Point mutations in a minibinder against a bacterial CBS domain-containing protein

Target, a bacterial CBS domain-containing protein (possibly a single domain of it): MQKKIIKARDVMHEKHLELDGMATVKEALDAMKSENASVIIVKKRHEHDAFGILLLSDIAKKVLAQDRAPRRVNVYEIMSKPVISLDPDMDVRHCARLFDRFGLSNVPVINDGVVLGIVSYNELVFKGLCELIE

Starting binder: MEEEEVREAIEEVKEMKREFGLKISDDLLRKAVEQAIRFGSDASARAFLRSQNLSPEEYDILNDVWSTAQIFVIAKRYRRQ

Folding the sequences together gives this model.
Amino acid sequence: MQKKIIKARDVMHEKHLELDGMATVKEALDAMKSENASVIIVKKRHEHDAFGILLLSDIAKKVLAQDRAPRRVNVYEIMSKPVISLDPDMDVRHCARLFDRFGLSNVPVINDGVVLGIVSYNELVFKGLCELIE
Amino acid sequence: MEEEEVREAIEEVKEMKREFGLKISDDLLRKAVEQAIRFGSDASARAFLRSQNLSPEEYDILNDVWSTAQIFVIAKRYRRQ
């Protein structure tokens, strides 16, 4: 039997939220709740800019823990930028090792400046590992 | 300095080569890391990879090396480690 290779593009969650960095954290939370999302991709400001990413952990650490009002904090103030991304053709085993080595939890798959989807441990385990073991 | 980043990235990718059992020469690995850091774009990646006359397996390995070097540099510069 041939070894199966499962790639980042094969496991990624394709639906994702994008917001402008000038959105408030309140607006981000409303969008996340409405779409049942835990991650936001922050739009480029211009063609040669990088994407950003906003995680629930950013909100918990930089808004909740600091007792700040979500309507008074902008996404760009607490996001991570430039975003770390995965190559669409990367083997999911390698993705998992990168997640562990660099402490990643949610990583977009980007090709030629286009966000194709997002990979988290959920996708790595339930679409990656579970498929590899059959 | 850029030279320090290159050296650190090379060591990181060499460690991953060992961990994953990647079959690629240290010389080609070093060249790929240097190119990724100095000229890291999709166009430069494709140009470099084509210039190396690689087998399909070597292409996949070198593409992973390139991506890893990029991730390392971003994580290092923005304190994601």
């Amino acid at each position: 039997m041939q070894k199966k290779i499962i790639k980042a593009r094969d496991v990624m969650h394709e639906k994702h939220l994008e917001l402008d960095g000038m959105a408030t954290v309140k607006e981000a939370l409303d969008a996340m709740k409405s779409e049942n999302a835990s991650v936001i991709i922050v739009k480029k400001r211009h063609e040669h800019d990088a994407f950003g990413i906003l995680l629930l952990s950013d909100i918990a650490k930089k808004v909740l823990a600091q007792d700040r009002a979500p309507r008074r904090v902008n996404v760009y103030e607490i996001m991570s930028k430039p975003v770390i991304s995965l190559d669409p053709d990367m083997d999911v085993r390698h993705c998992a090792r990168l997640f562990d080595r660099f402490g990643l939890s949610n990583v977009p798959v980007i090709n030629d400046g286009v966000v194709l989807g997002i990979v988290s441990y959920n996708e790595l385990v339930f679409k990656g590992l579970c498929e590899l073991i059959e | 300095m850029e030279e320090e980043e290159v050296r650190e990235a090379i060591e990181e990718v060499k460690e991953m080569k060992r961990e994953f059992g990647l079959k690629i020469s240290d010389d080609l690995l070093r060249k790929a890391v240097e190119q990724a850091i100095r000229f890291g774009s999709d166009a430069s990646a494709r140009a470099f990879l084509r210039s190396q006359n690689l087998s399909p397996e070597e292409y996949d390995i070198l593409n992973d090396v390139w991506s890893t070097a990029q991730i390392f540099v971003i994580a290092k510069r923005y304190r994601r480690q």

Nothing here is measured; every structure and outcome is a computed prediction.

(1) Verdict on lysine in place of the binder's Glu15 and glutamate in place of its Asn63? Result: Strongly detrimental to predicted binding, so the starting design remains the parent. Asn63 hydrogen-bonds to target Asp87 and Glu15 grazes target Arg101, whereas the candidate cannot be placed reliably. Both mutations would bring like charges together, a plausible cause.

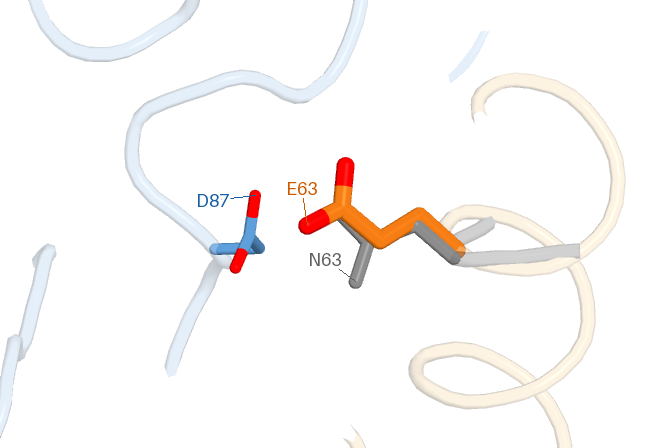
Glutamate in place of Asn63, overlaid on the parent's pose near target Asp87, with the old side chain gray, the new one orange and the target blue. Throughout, dashed lines are the polar contacts of just the one model drawn; only those that persist from model to model count as bonds in the text.

(2) If the parent acquires asparagine in place of Phe72 and valine in place of Arg80, which way does binding move? Result: Sharply downward, by prediction, and the parent stays. Phe72 rests against target Phe102, while Arg80 only brushes target Ser80 and Lys81. The candidate's position is uncertain, but losing the aromatic contact seems the likelier problem.

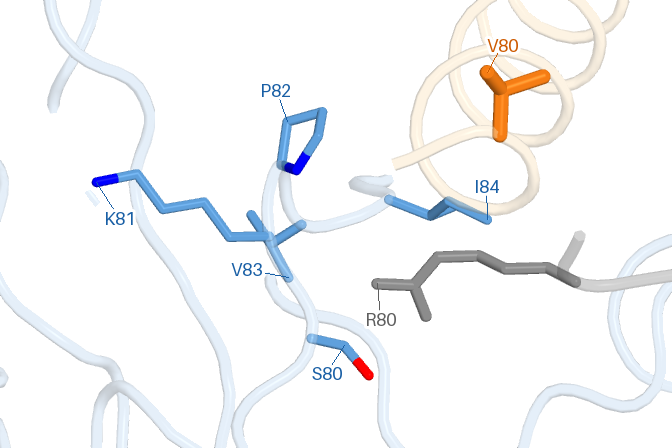
Valine in place of Arg80, overlaid on the parent's pose beside target Ser80 through Ile84.

(3) Could you tell me whether arginine in place of Glu12, with leucine in place of Ile71, improves affinity? Result: No, predicted affinity drops steeply, and neither is kept. The parent's Glu12 forms a salt bridge with target Arg101, and its Ile71 lies against target Ile84 and Phe102. No dependable complex emerges for the candidate. Arginine facing arginine suggests repulsion, though leucine's different branching may also matter.

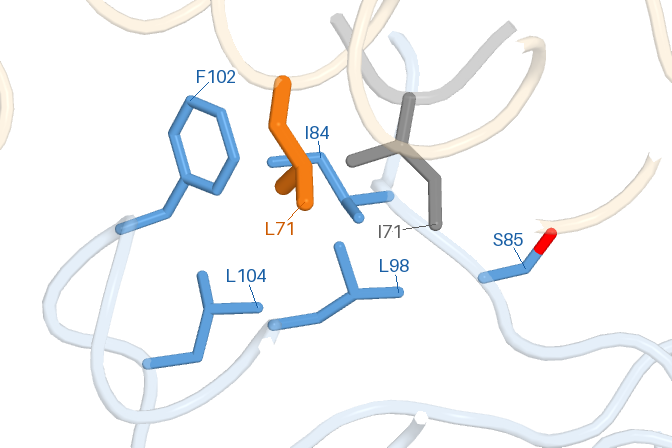
Leucine in place of Ile71, among target Ile84, Leu98 and Phe102.

(4) Verdict on tyrosine in place of Asp64 and valine in place of Ile71? Result: Neutral in the prediction, so the parent stands. Asp64 only skims target Met90 and His94; tyrosine packs against both and hydrogen-bonds to His94 and the target's Asp91 backbone. Valine keeps the contacts with target Ile84 and Phe102 and adds Leu98. Binder Glu12 loses its packing on target Arg101, which may offset these gains.

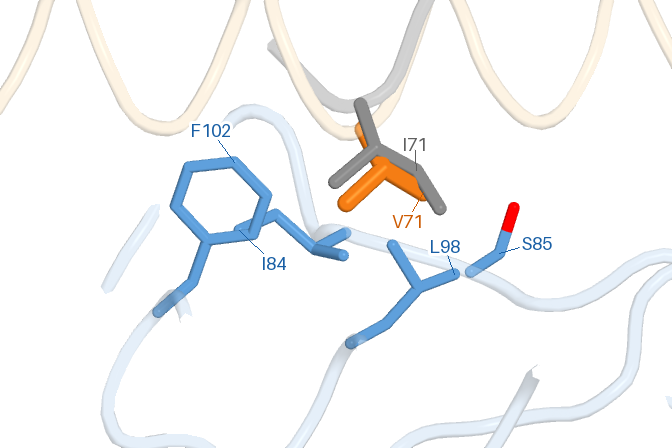
Valine in place of Ile71, among target Ile84, Leu98 and Phe102.

(5) Suppose the parent takes aspartate in place of Glu12 and glutamate in place of Asn63: where does binding go? Result: Far downward in the model, and both are dropped. With no trustworthy arrangement for the candidate, the reasons are inferred. The shorter aspartate may not reach target Arg101, and glutamate again swaps a hydrogen-bond donor for an acid beside target Asp87.

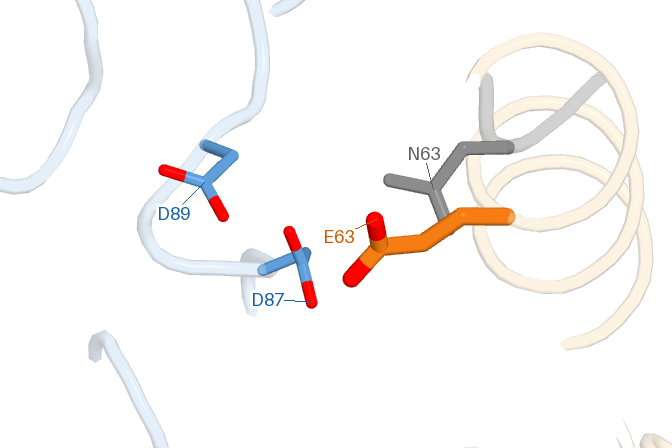
Glutamate in place of Asn63, near target Asp87 and Asp89.

(6) Does affinity improve with alanine in place of Phe72 and histidine in place of Ile74? Result: No, expected affinity drops, and the parent is retained. Phe72 and Ile74 cover target Phe102 and Ile84 respectively, while the candidate's placement is unclear. Shrinking one side chain and making the other polar probably leaves this hydrophobic patch poorly covered.

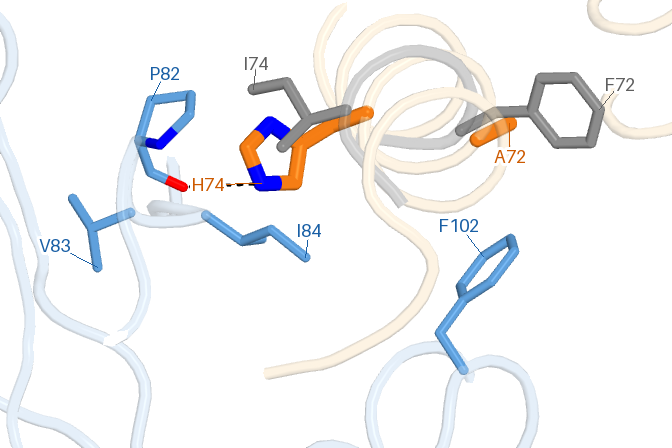
Histidine in place of Ile74 and alanine in place of Phe72, with target Pro82, Ile84 and Phe102.

(7) Verdict on glutamine in place of Asp42 and lysine in place of Arg46? Result: Strongly beneficial to predicted binding, and this candidate becomes the parent. Asp42 hydrogen-bonds to the backbone of target Asp112 but sits near that residue's negative charge. Glutamine keeps the bond and adds others to target Asp87 and the Ile110 backbone. The salt bridge from position 46 moves from target Asp112 to Asp87. Relieving repulsion while adding hydrogen bonds plausibly suits this acidic loop region, though neither mutation is tested alone.

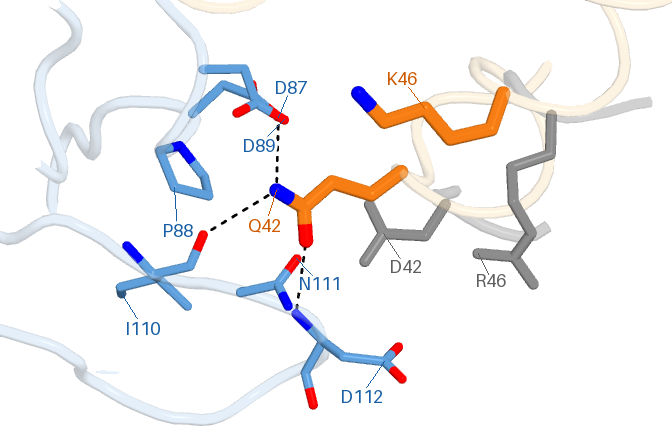
Glutamine in place of Asp42 and lysine in place of Arg46, with target Asp87, Ile110 and Asp112.

(8) If the parent acquires valine in place of Ser67 and threonine in place of Ile71, which way does binding move? Result: Upward, by prediction, and both are carried forward. Valine contacts target Met90, as serine does, and threonine retains isoleucine's contacts with target Ile84, Leu98 and Phe102. Binder Glu12 now also touches Phe102. Nonpolar valine may suit methionine better, but the largely unchanged contacts do not show which mutation helps.

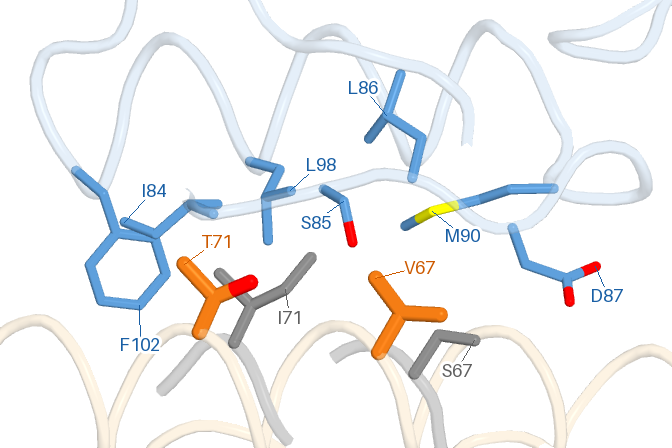
Threonine in place of Ile71 and valine in place of Ser67, with target Ile84, Met90, Leu98 and Phe102.

(9) Could you tell me whether glutamine in place of Lys14, with leucine in place of Phe72, improves affinity? Result: No, modelled affinity is steady, and the parent stays. Position 14 makes no lasting target contact in either form. Leucine still meets target Phe102, although binder Ala75 no longer does, suggesting that a sizeable aliphatic side chain can stand in for the ring.

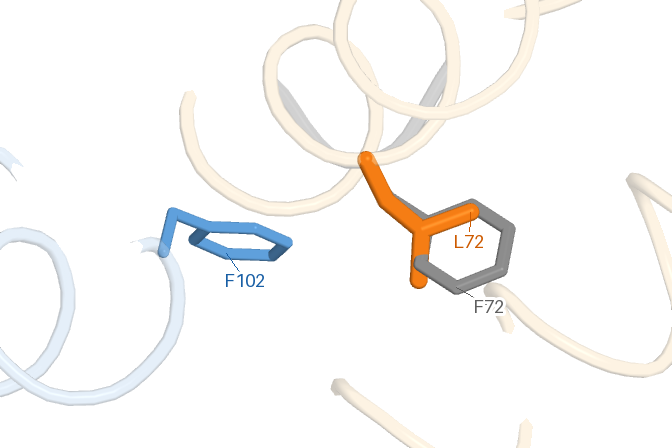
Leucine in place of Phe72, beside target Phe102.

(10) Verdict on lysine in place of Glu12 and leucine in place of Ala75? Result: Highly detrimental in the prediction, so neither is adopted. Glu12 forms salt bridges with target Arg97 and Arg101, whereas lysine merely grazes Arg101 and Phe102. Leucine adds target Ile84 to alanine's contact with Phe102, but binder Met16 and Glu19 lose their packing on target Arg97. Charge reversal is a likely cause, perhaps compounded by leucine's bulk.

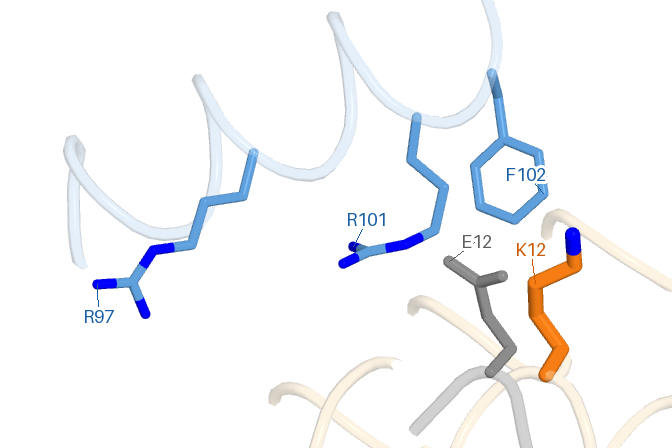
Lysine in place of Glu12, with target Arg97, Arg101 and Phe102.

(11) With glycine in place of Met1 and phenylalanine in place of Met16, where would binding go? Result: Probably nowhere; the prediction stays flat and the parent is unchanged. Position 1 has no stable contact with the target either way. Phenylalanine lies against target His94 and Arg97, just as methionine does.

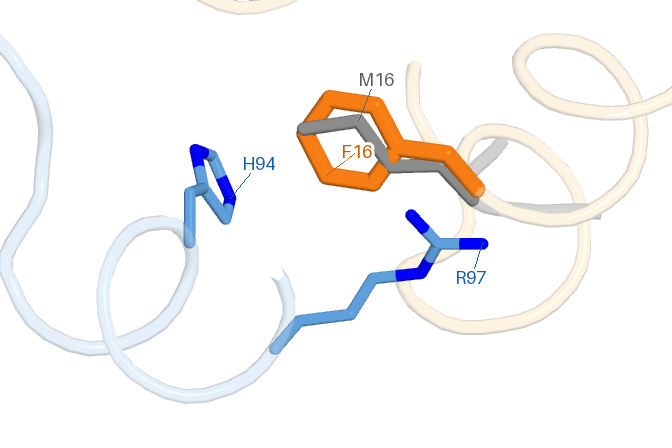
Phenylalanine in place of Met16, beside target His94 and Arg97.

(12) Does phenylalanine in place of Met16 improve affinity when paired with alanine in place of Ser44? Result: No, computed affinity holds level, and the parent remains. Neither side chain at position 44 engages the target steadily. The ring again takes over methionine's contacts with target His94 and Arg97, and added packing of binder Glu12 on target Arg101 brings no evident benefit.

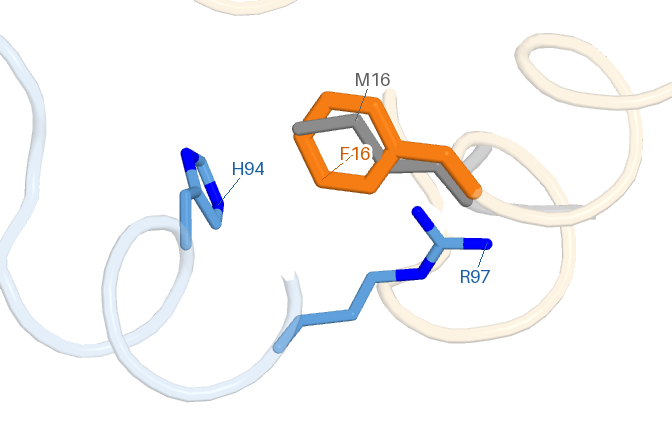
Phenylalanine in place of Met16, with target His94 and Arg97.

(13) Verdict on phenylalanine in place of Met16 and methionine in place of Leu29? Result: Neutral for predicted binding, and neither is kept. Position 29 makes no persistent target contact, and position 16 keeps the same partners. The surface of target His94 and Arg97 appears to accept a flexible chain or a ring equally well.

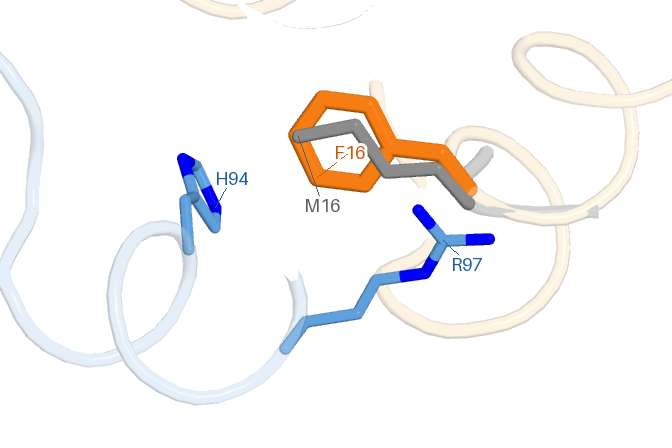
Phenylalanine in place of Met16, near target His94 and Arg97.

(14) Suppose the parent takes leucine in place of Glu12 and glutamate in place of Arg80: which way does binding move? Result: It stays about flat in the model, so the parent stands. Leucine gives up the salt bridges but still touches target Phe102 and makes a backbone hydrogen bond with target Arg97. Glutamate loses Arg80's contacts with target Pro82 and Ile84. Neighbours may compensate: binder Glu15 now forms a salt bridge with Arg97, and binder Tyr78 hydrogen-bonds to the Pro82 backbone.

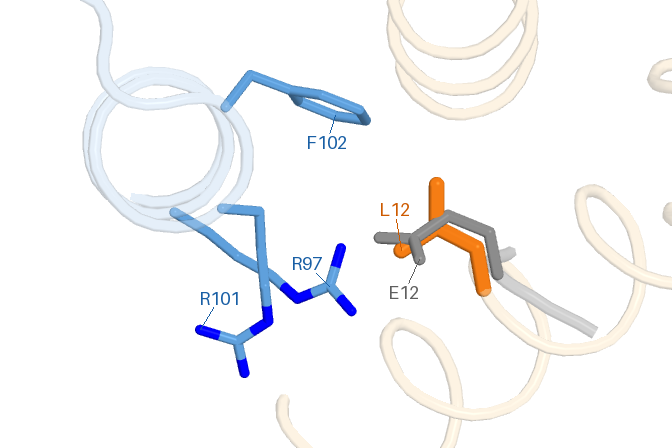
Leucine in place of Glu12, with target Arg97, Arg101 and Phe102.

(15) Could you tell me whether leucine in place of Thr68, with asparagine in place of Ile74, improves affinity? Result: No, predicted affinity falls sharply, and both are discarded. Thr68 sits against target Leu98, whereas leucine only skims it and target Arg97 and Phe102. Asparagine loses isoleucine's packing on target Pro82 and Ile84. Lost hydrophobic cover and a poorer fit at position 68 could both contribute.

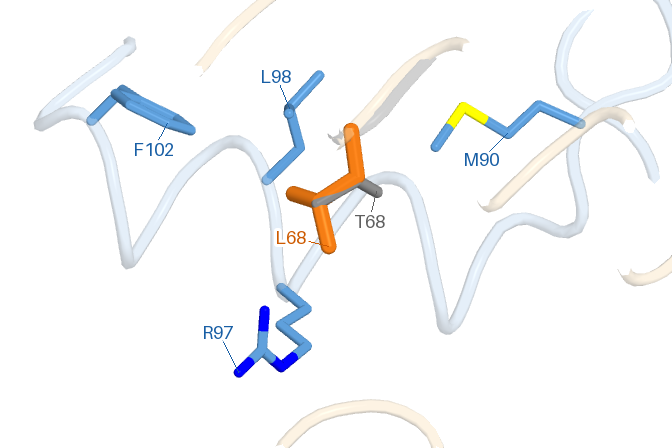
Leucine in place of Thr68, with target Met90, Arg97, Leu98 and Phe102.

(16) Verdict on phenylalanine in place of Met16 and valine in place of Thr68? Result: Neutral, as computed, leaving the parent in place. Phenylalanine keeps the contacts with target His94 and Arg97, and valine keeps the one with target Leu98. Valine resembles threonine in shape but lacks its hydroxyl, so shape may matter more than polarity here.

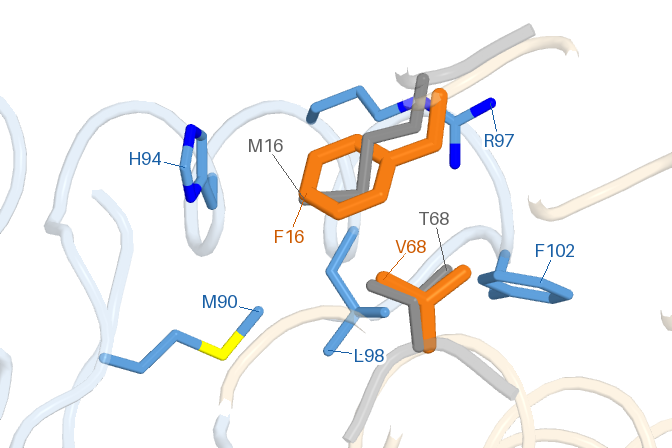
Valine in place of Thr68 and phenylalanine in place of Met16, with target His94, Arg97 and Leu98.

(17) If the parent acquires lysine in place of Glu19 and leucine in place of Val67, where does binding go? Result: Steeply downward, by prediction, and neither is retained. Glu19 forms a salt bridge with target Arg97 and Val67 rests on target Met90, but the candidate has no reliable docking arrangement. Lysine may repel the arginine, and leucine may crowd the methionine.

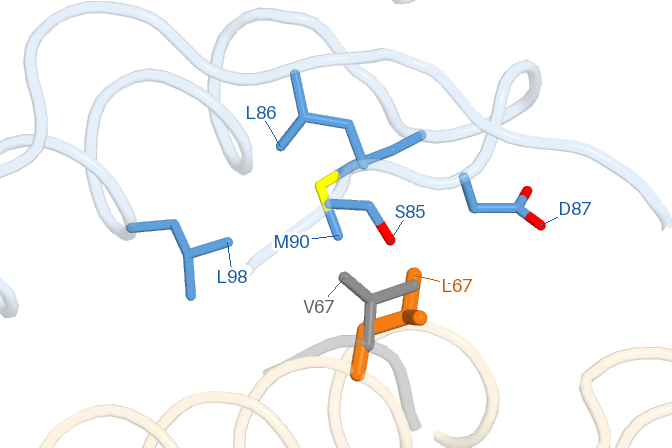
Leucine in place of Val67, with target Asp87, Met90 and Leu98.

(18) Does affinity improve with arginine in place of Glu12 and leucine in place of Gln81? Result: No, expected affinity drops greatly, and the parent stays. Arginine forfeits the salt bridges to target Arg97 and Arg101 and puts positive charge near the latter. Leucine loses only a faint contact with target Gly103, so charge reversal is the likelier explanation.

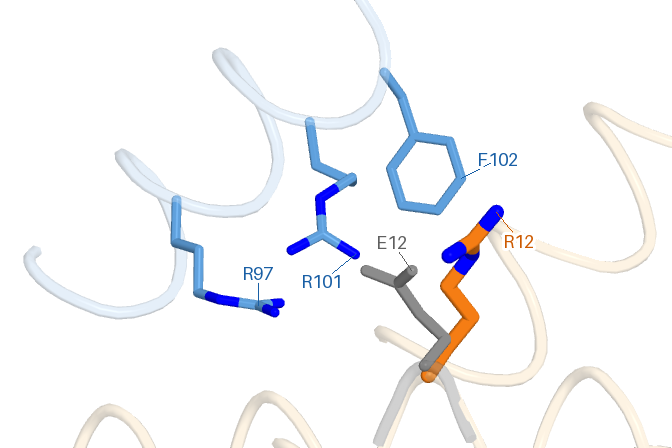
Arginine in place of Glu12, with target Arg97, Arg101 and Phe102.

The best design is candidate 8, which carries Gln42, Lys46, Val67 and Thr71 and is predicted to bind far better than the start: MEEEEVREAIEEVKEMKREFGLKISDDLLRKAVEQAIRFGSQASAKAFLRSQNLSPEEYDILNDVWVTAQTFVIAKRYRRQ

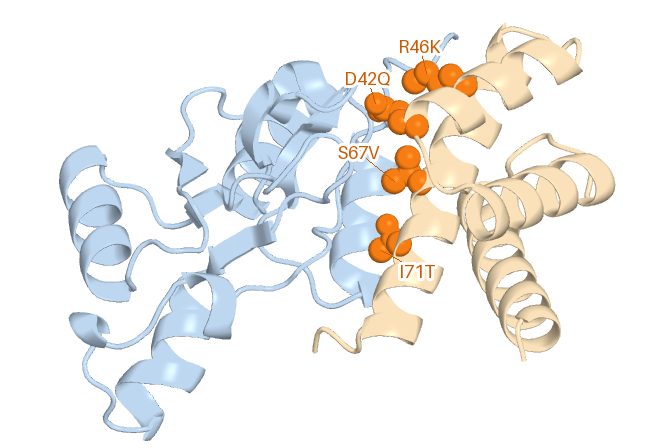
The final complex, with the target pale blue, the binder pale orange and side chains that differ from the start as orange spheres.

What does this target want from a binder? The predictions favor matching its charged regions. Target Arg97 and Arg101 are met by binder Glu12 and Glu19, with Met16 and Phe20 covering target His94 and Arg97. Phenylalanine is tolerated at 16, as is leucine at 12 in a candidate where Glu15 supplies a salt bridge. Around target Asp87 and Asp112, the favored partners are neutral hydrogen-bond donors and a positive charge: binder Gln42, Asn63 and Lys46.

The target's hydrophobic surface, formed by Pro82, Ile84, Met90, Leu98 and Phe102, is best matched by compact binder side chains at 67, 68, 71 and 75 and larger nonpolar ones at 72, 74 and 78. The predictions argue against positive charge at 12 or 19, acids at 42 or 63, small or polar residues at 72 or 74, and leucine at the compact positions. Because every candidate pairs mutations, these preferences for single positions remain inferences.